Side-chain changes in a minibinder against methionine sulfoxide reductase MsrB

This site on peptide methionine sulfoxide reductase MsrB consists mostly of loops, where aromatic rings, prolines and glycines lie among exposed backbone groups. A helical binder has to cover the nonpolar patches of this uneven surface without stranding its polar atoms away from hydrogen-bond partners. All structures and outcomes described here are computed, and experiments might show different effects on binding.

Target sequence: MHDLLPCAKSPSAGTKVDIPGVPHHEPAFAPRTRRDPLDKIIKTDAEWRQELTPEQYRVLREAGTEPAFTGRYWNAHEDGMYHCAACGAALFAADTKFDSGTGWPSFTEPAVAEAVETRRDIGFAMIRTEVRCRRCGSHLGHVFDDGPAPGGKRFCINSCSLDLREAGS

Starting binder sequence, 69 residues: RELTEEEERELYMENPDVMEALAQRFMARLRREGEGLSPEEQRALWRRLNRRHRRDTDALLRRLAAARQ

In silico complex, binder last:
Amino acid sequence: MHDLLPCAKSPSAGTKVDIPGVPHHEPAFAPRTRRDPLDKIIKTDAEWRQELTPEQYRVLREAGTEPAFTGRYWNAHEDGMYHCAACGAALFAADTKFDSGTGWPSFTEPAVAEAVETRRDIGFAMIRTEVRCRRCGSHLGHVFDDGPAPGGKRFCINSCSLDLREAGS
Amino acid sequence: RELTEEEERELYMENPDVMEALAQRFMARLRREGEGLSPEEQRALWRRLNRRHRRDTDALLRRLAAARQ
């Protein structure tokens, strides 16, 4: 019923990564391996299945889309930060959230540019730009170019992929 | 009185065209008024108009709820 494109699905997978090691002396440059923002999490499908509810697994790991108007956050207005439900990375600040009328939570931008990554999602009926958590690779939703300023983007995200941590908590 | 989450869901599902039209007007207004502004100015405009949009959405939902009676 809406002119806006609905969220769609694509397959995905990911795992948790630990950072081991002790560097030796005398590098030509300063070592680049340290606590950097690109620390990925890599887990097996079995590990994700144990940690996630079946619905979370279907959405986050199998790129499912929750039905419109059924999630926790499509009409949420609380202040705070939305974190990845799989790995806990901060993804979207509540003050970038707006009511899009689509039945999914919508944001104009991620909390920081590196919080998410995008890729083309070529399905049977359409081409969309998938949004994933950069840290664990979990499917979040899609981004469209029909959004408001600033940036003109509408990040249409599954509530099932998010965990709101309210301000003042 | 405040609407419950279920009441809001029902009103959205019963009135998808008007709810979508309200959201599209909000996005279009931000696009028009944000043109030529610095990024900082665009974020300030965003905060002001998004708060207005939330109030307009709540008001519309209350009017639709009243019309069901």

In the starting model, binder helix 1 faces target Phe69 and Trp74, helix 2 spans target Phe98 and Pro148, and helix 3 follows the target from Asp95 to Asp99. Each design is made from, and compared with, the best one so far, called the incumbent.

Arg54→Ser, in helix 3, is predicted to be damaging. The arginine lies against target His77, which serine is probably too short to reach, although the variant cannot be placed reliably on the target.

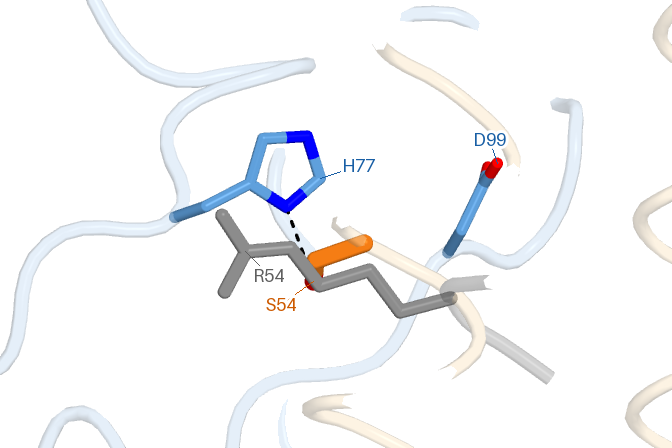
Arg54→Ser near target His77 and Asp99, with the old side chain in gray, the new one in orange and target residues in blue. Dashes in these pictures mark polar contacts in a single prediction; some don't hold up in repeat predictions, and the text doesn't count them.

With Asn50→Asp, also in helix 3, predicted affinity is lower. The asparagine hydrogen-bonds to the backbone of target Lys97 and touches Phe98. The variant's binding mode is uncertain, but aspartate lacks the amide donor and would bring a charge beside an aromatic ring.

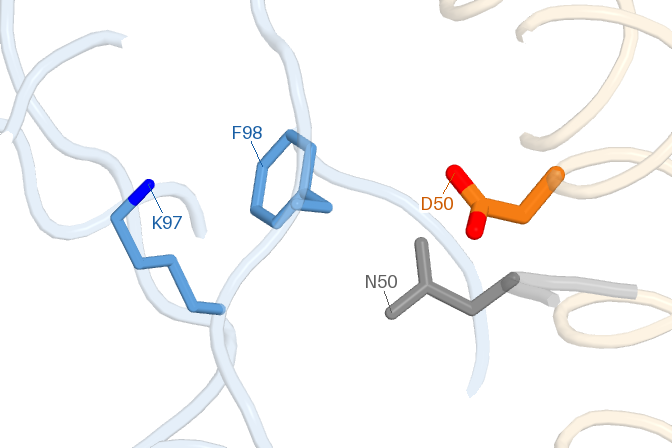
Asn50→Asp with target Lys97 and Phe98.

Phe26→Val, in helix 2, gives a poorer predicted binder. The phenylalanine meets target Phe98, and a small branched side chain probably cannot replace its ring. No dependable model of the new complex is available to confirm this.

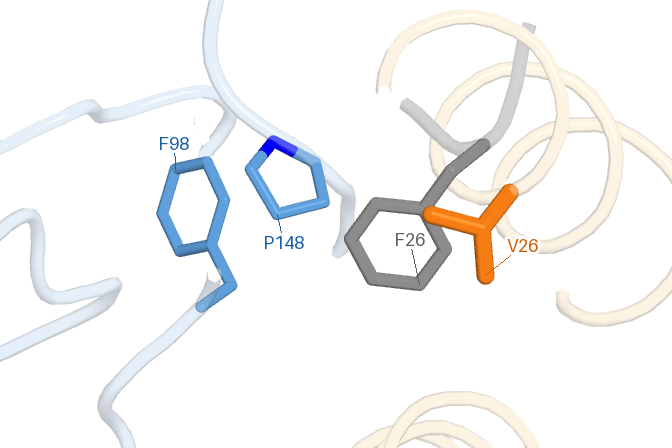
Phe26→Val beside target Phe98 and Pro148.

Leu30→Val, one turn along, is predicted to stabilize the complex greatly, and this design becomes the incumbent. Both side chains rest on target Pro148. Elsewhere, binder Glu5 gains a hydrogen bond to target Trp74, and binder Tyr12 now touches and hydrogen-bonds to target Asp99. The shorter side chain may let the binder settle so that helix 1 fits better.

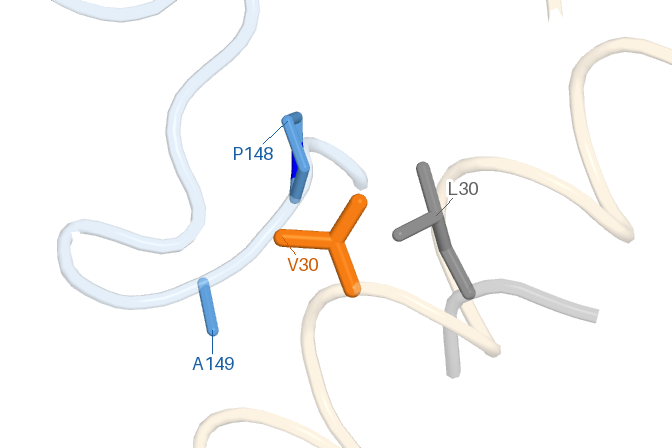
Leu30→Val with target Pro148 and Ala149.

Arg31→Phe, in helix 2, is predicted to destabilize the complex. The arginine hydrogen-bonds to the backbone of target Gly147 and lies against Ala149. Phenylalanine only grazes Ala149, apparently giving up a polar contact for little nonpolar contact in return.

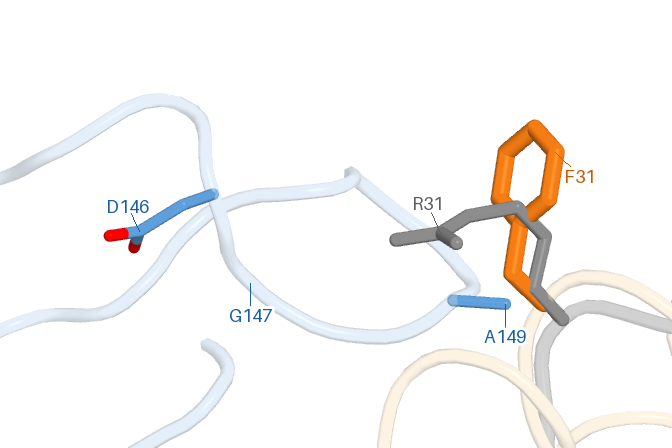
Arg31→Phe near target Asp146, Gly147 and Ala149.

Arg9→Trp and Tyr12→Gln together, in helix 1, make a far poorer predicted binder. Both original residues cover target Phe69 and Trp74. The arginine also hydrogen-bonds to the Phe69 backbone, while the tyrosine bonds to target Asp99 and touches Gly101. The variant has no trustworthy placement, and the loss cannot be assigned to either change alone.

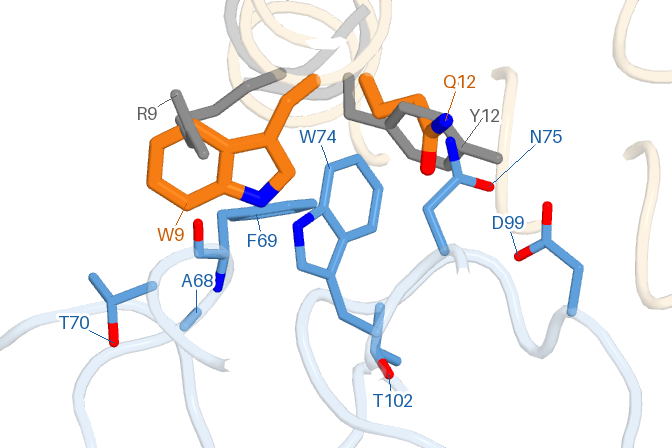
Arg9→Trp and Tyr12→Gln, overlaid on the incumbent's pose, with target Phe69, Trp74 and Asp99.

Glu20→Arg, in helix 2, is predicted to be advantageous and is carried forward. The glutamate has no persistent contact with the target, whereas arginine reaches target Gly101. Its longer side chain seems to extend the interface enough to offset the loss of the contacts between binder Tyr12 and target Asp99.

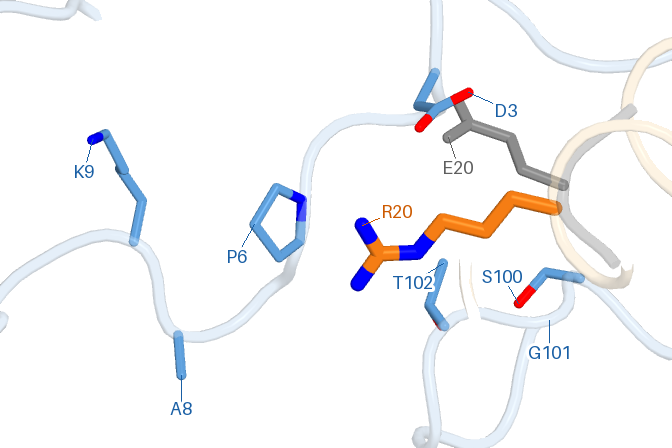
Glu20→Arg near target Asp3, Ser100, Gly101 and Thr102.

Predicted affinity is lower with Met27→Phe. This helix 2 methionine fits among target Leu4, Phe98, Gly147 and Pro148, and phenylalanine keeps all but Leu4. In addition, binder Val30 leaves target Pro148, and binder Arg31 loses its bond to target Gly147. The rigid ring may displace neighbors that a flexible chain accommodates.

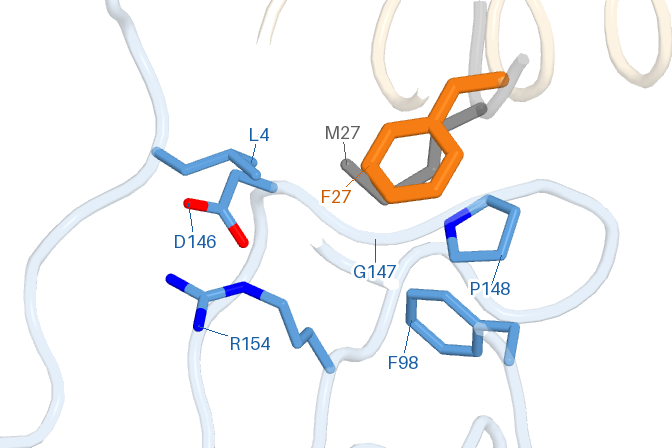
Met27→Phe among target Leu4, Phe98, Gly147 and Pro148.

Combining Arg9→Trp with Arg54→Ser is predicted to be severely damaging. In the incumbent, Arg9 lies on target Phe69 and Trp74, and Arg54 touches and hydrogen-bonds to target His77. Disturbing helices 1 and 3 at once may compound the cost, though the variant's position on the target is unresolved.

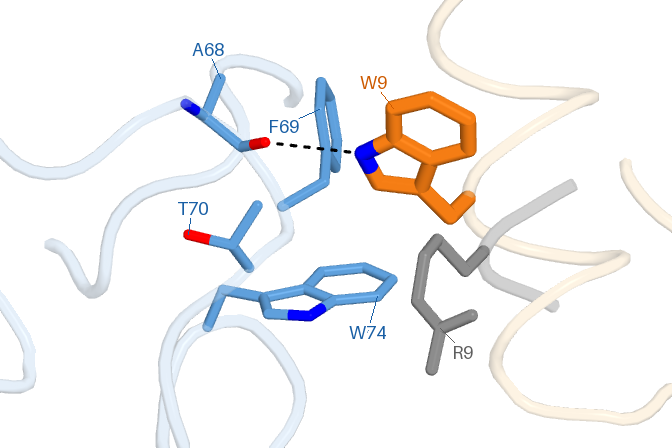
Arg9→Trp with target Ala68, Phe69, Thr70 and Trp74.

Gln42→Met, in helix 3, is predicted to destabilize the complex substantially. Glutamine sits against target Pro150, and methionine keeps that contact while adding Ala149. The contacts do not explain this result.

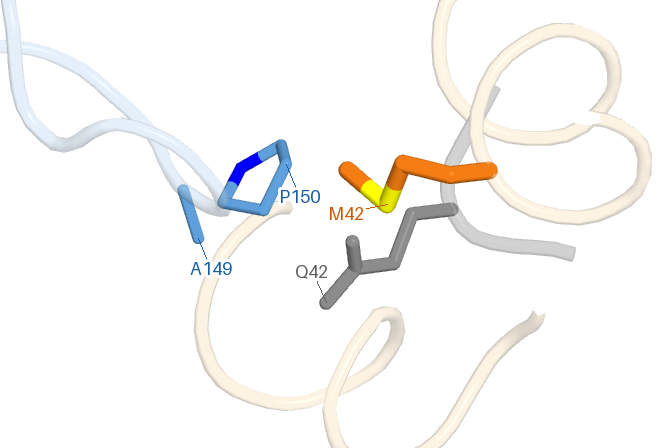
Gln42→Met beside target Ala149 and Pro150.

For Tyr12→Ile with Arg31→Val, predicted affinity is much lower. The tyrosine spans target Phe69, Trp74 and Gly101, and the arginine bonds to the backbone of target Gly147. Short, branched nonpolar side chains probably fill neither role, but the new arrangement is uncertain and the two effects cannot be separated.

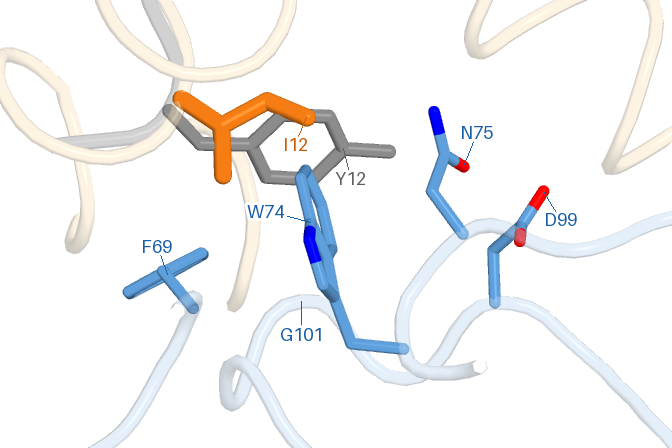
Tyr12→Ile, superimposed on the incumbent's pose, with target Phe69, Trp74 and Gly101.

Arg20→His yields a poorer predicted binder. Unlike arginine, histidine makes no lasting contact with the target, and binder Tyr12 also loses touch with target Gly101. A new salt bridge between binder Arg43 and target Glu109 does not compensate. Like the original glutamate, histidine may be too short to reach Gly101.

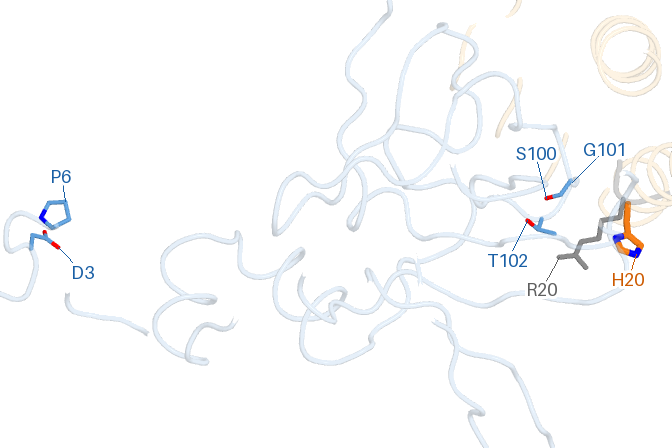
Arg20→His near target Ser100, Gly101 and Thr102.

With Glu8→Ile in helix 1 and Gln24→Arg in helix 2, predicted affinity is higher, and both changes pass into the incumbent. The glutamate hydrogen-bonds to target Asn75, while the glutamine bonds to the backbone of target His2 and touches Leu4. Isoleucine only brushes target Trp74 and Asn75, and arginine skims target Met1, His2 and Asp3. These lighter contacts do not account for the gain, and neither change can be credited separately.

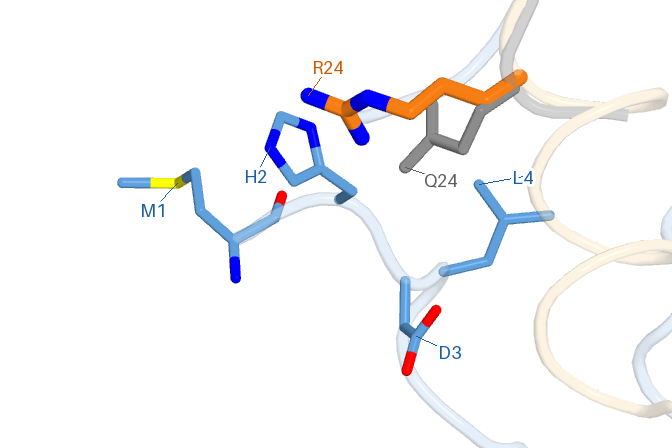
Gln24→Arg with target Met1, His2, Asp3 and Leu4.

Arg9→Trp on its own is predicted to be damaging. Tryptophan retains the arginine's contacts with target Phe69 and Trp74 and adds a hydrogen bond to the Phe69 backbone, but binder Tyr12 comes away from target Gly101. The bulky indole may shift helix 1 at a cost that exceeds the value of the new bond.

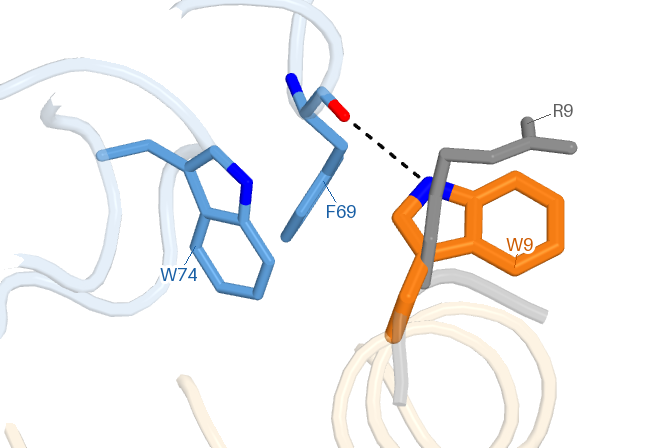
Arg9→Trp beside target Phe69 and Trp74.

The design carrying Arg31→Tyr and Asn50→Glu is a much poorer predicted binder. In the incumbent, Arg31 rests on target Ala149, and Asn50 bonds to the backbone of target Lys97 while touching Phe98. The variant has no reliable bound structure. Glutamate, like aspartate, lacks the amide donor, and tyrosine may fit as poorly as phenylalanine, so either or both could be responsible.

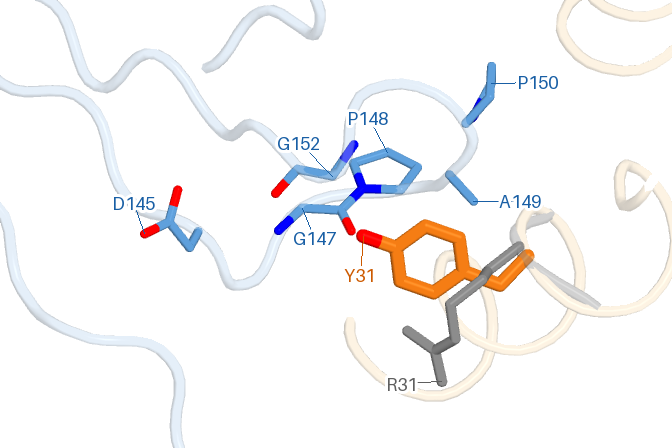
Arg31→Tyr, overlaid on the incumbent's pose, with target Gly147, Pro148 and Ala149.

His53→Ser, in helix 3, is predicted to destabilize the complex strongly. Histidine hydrogen-bonds to the backbone of target Asp99, whereas serine has no consistent target contact, probably because its hydroxyl falls short. Binder Tyr12 also loses its contact with target Gly101.

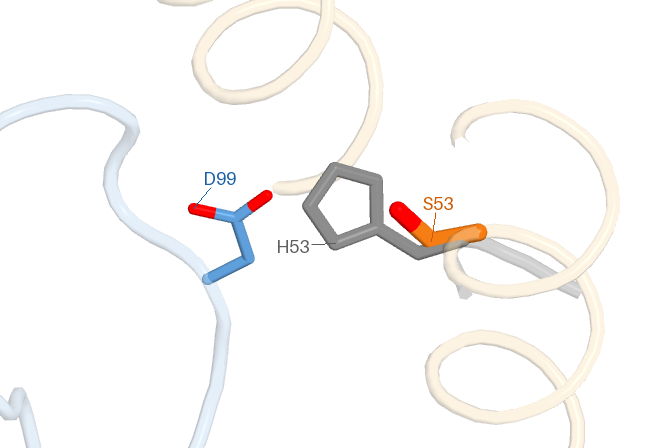
His53→Ser with target Asp99.

The best design overall carries Glu8→Ile, Glu20→Arg, Gln24→Arg and Leu30→Val. It is a far better predicted binder than the start, and its interface is modelled with confidence.

Final binder sequence: RELTEEEIRELYMENPDVMRALARRFMARVRREGEGLSPEEQRALWRRLNRRHRRDTDALLRRLAAARQ

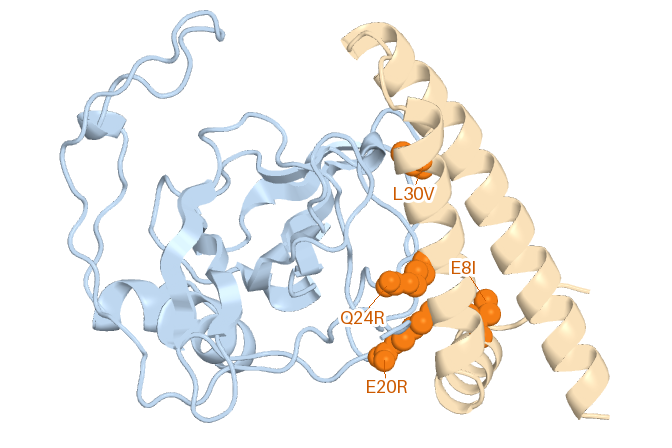
The final complex, with the target in pale blue, the binder in pale orange and the side chains that differ from the start as orange spheres.

The predictions favor a binder that covers target Phe98 and Pro148 with nonpolar side chains of well-matched size: an aromatic ring at binder position 26, flexible methionine at 27 and compact valine at 30. Binder Trp46, which is never varied, contacts the same patch and bonds to the backbone of target Asp95. Alongside, the models favor polar side chains that reach the target backbone, namely binder Asn50 and His53, and long arginines at 20, 31 and 54. Binder Arg9 and Tyr12 cover target Phe69 and Trp74, although the tyrosine is changed only in combinations. Binder Ile8 and Arg24 are supported only as a pair.

The predictions weigh against shortening the side chains at 20, 26, 53 or 54, placing an acid at 50, introducing aromatic rings at 9, 27 or 31, and replacing Gln42 with methionine. At this site, an added contact does not by itself mean higher predicted affinity, so each change is best judged by the fit of the whole interface.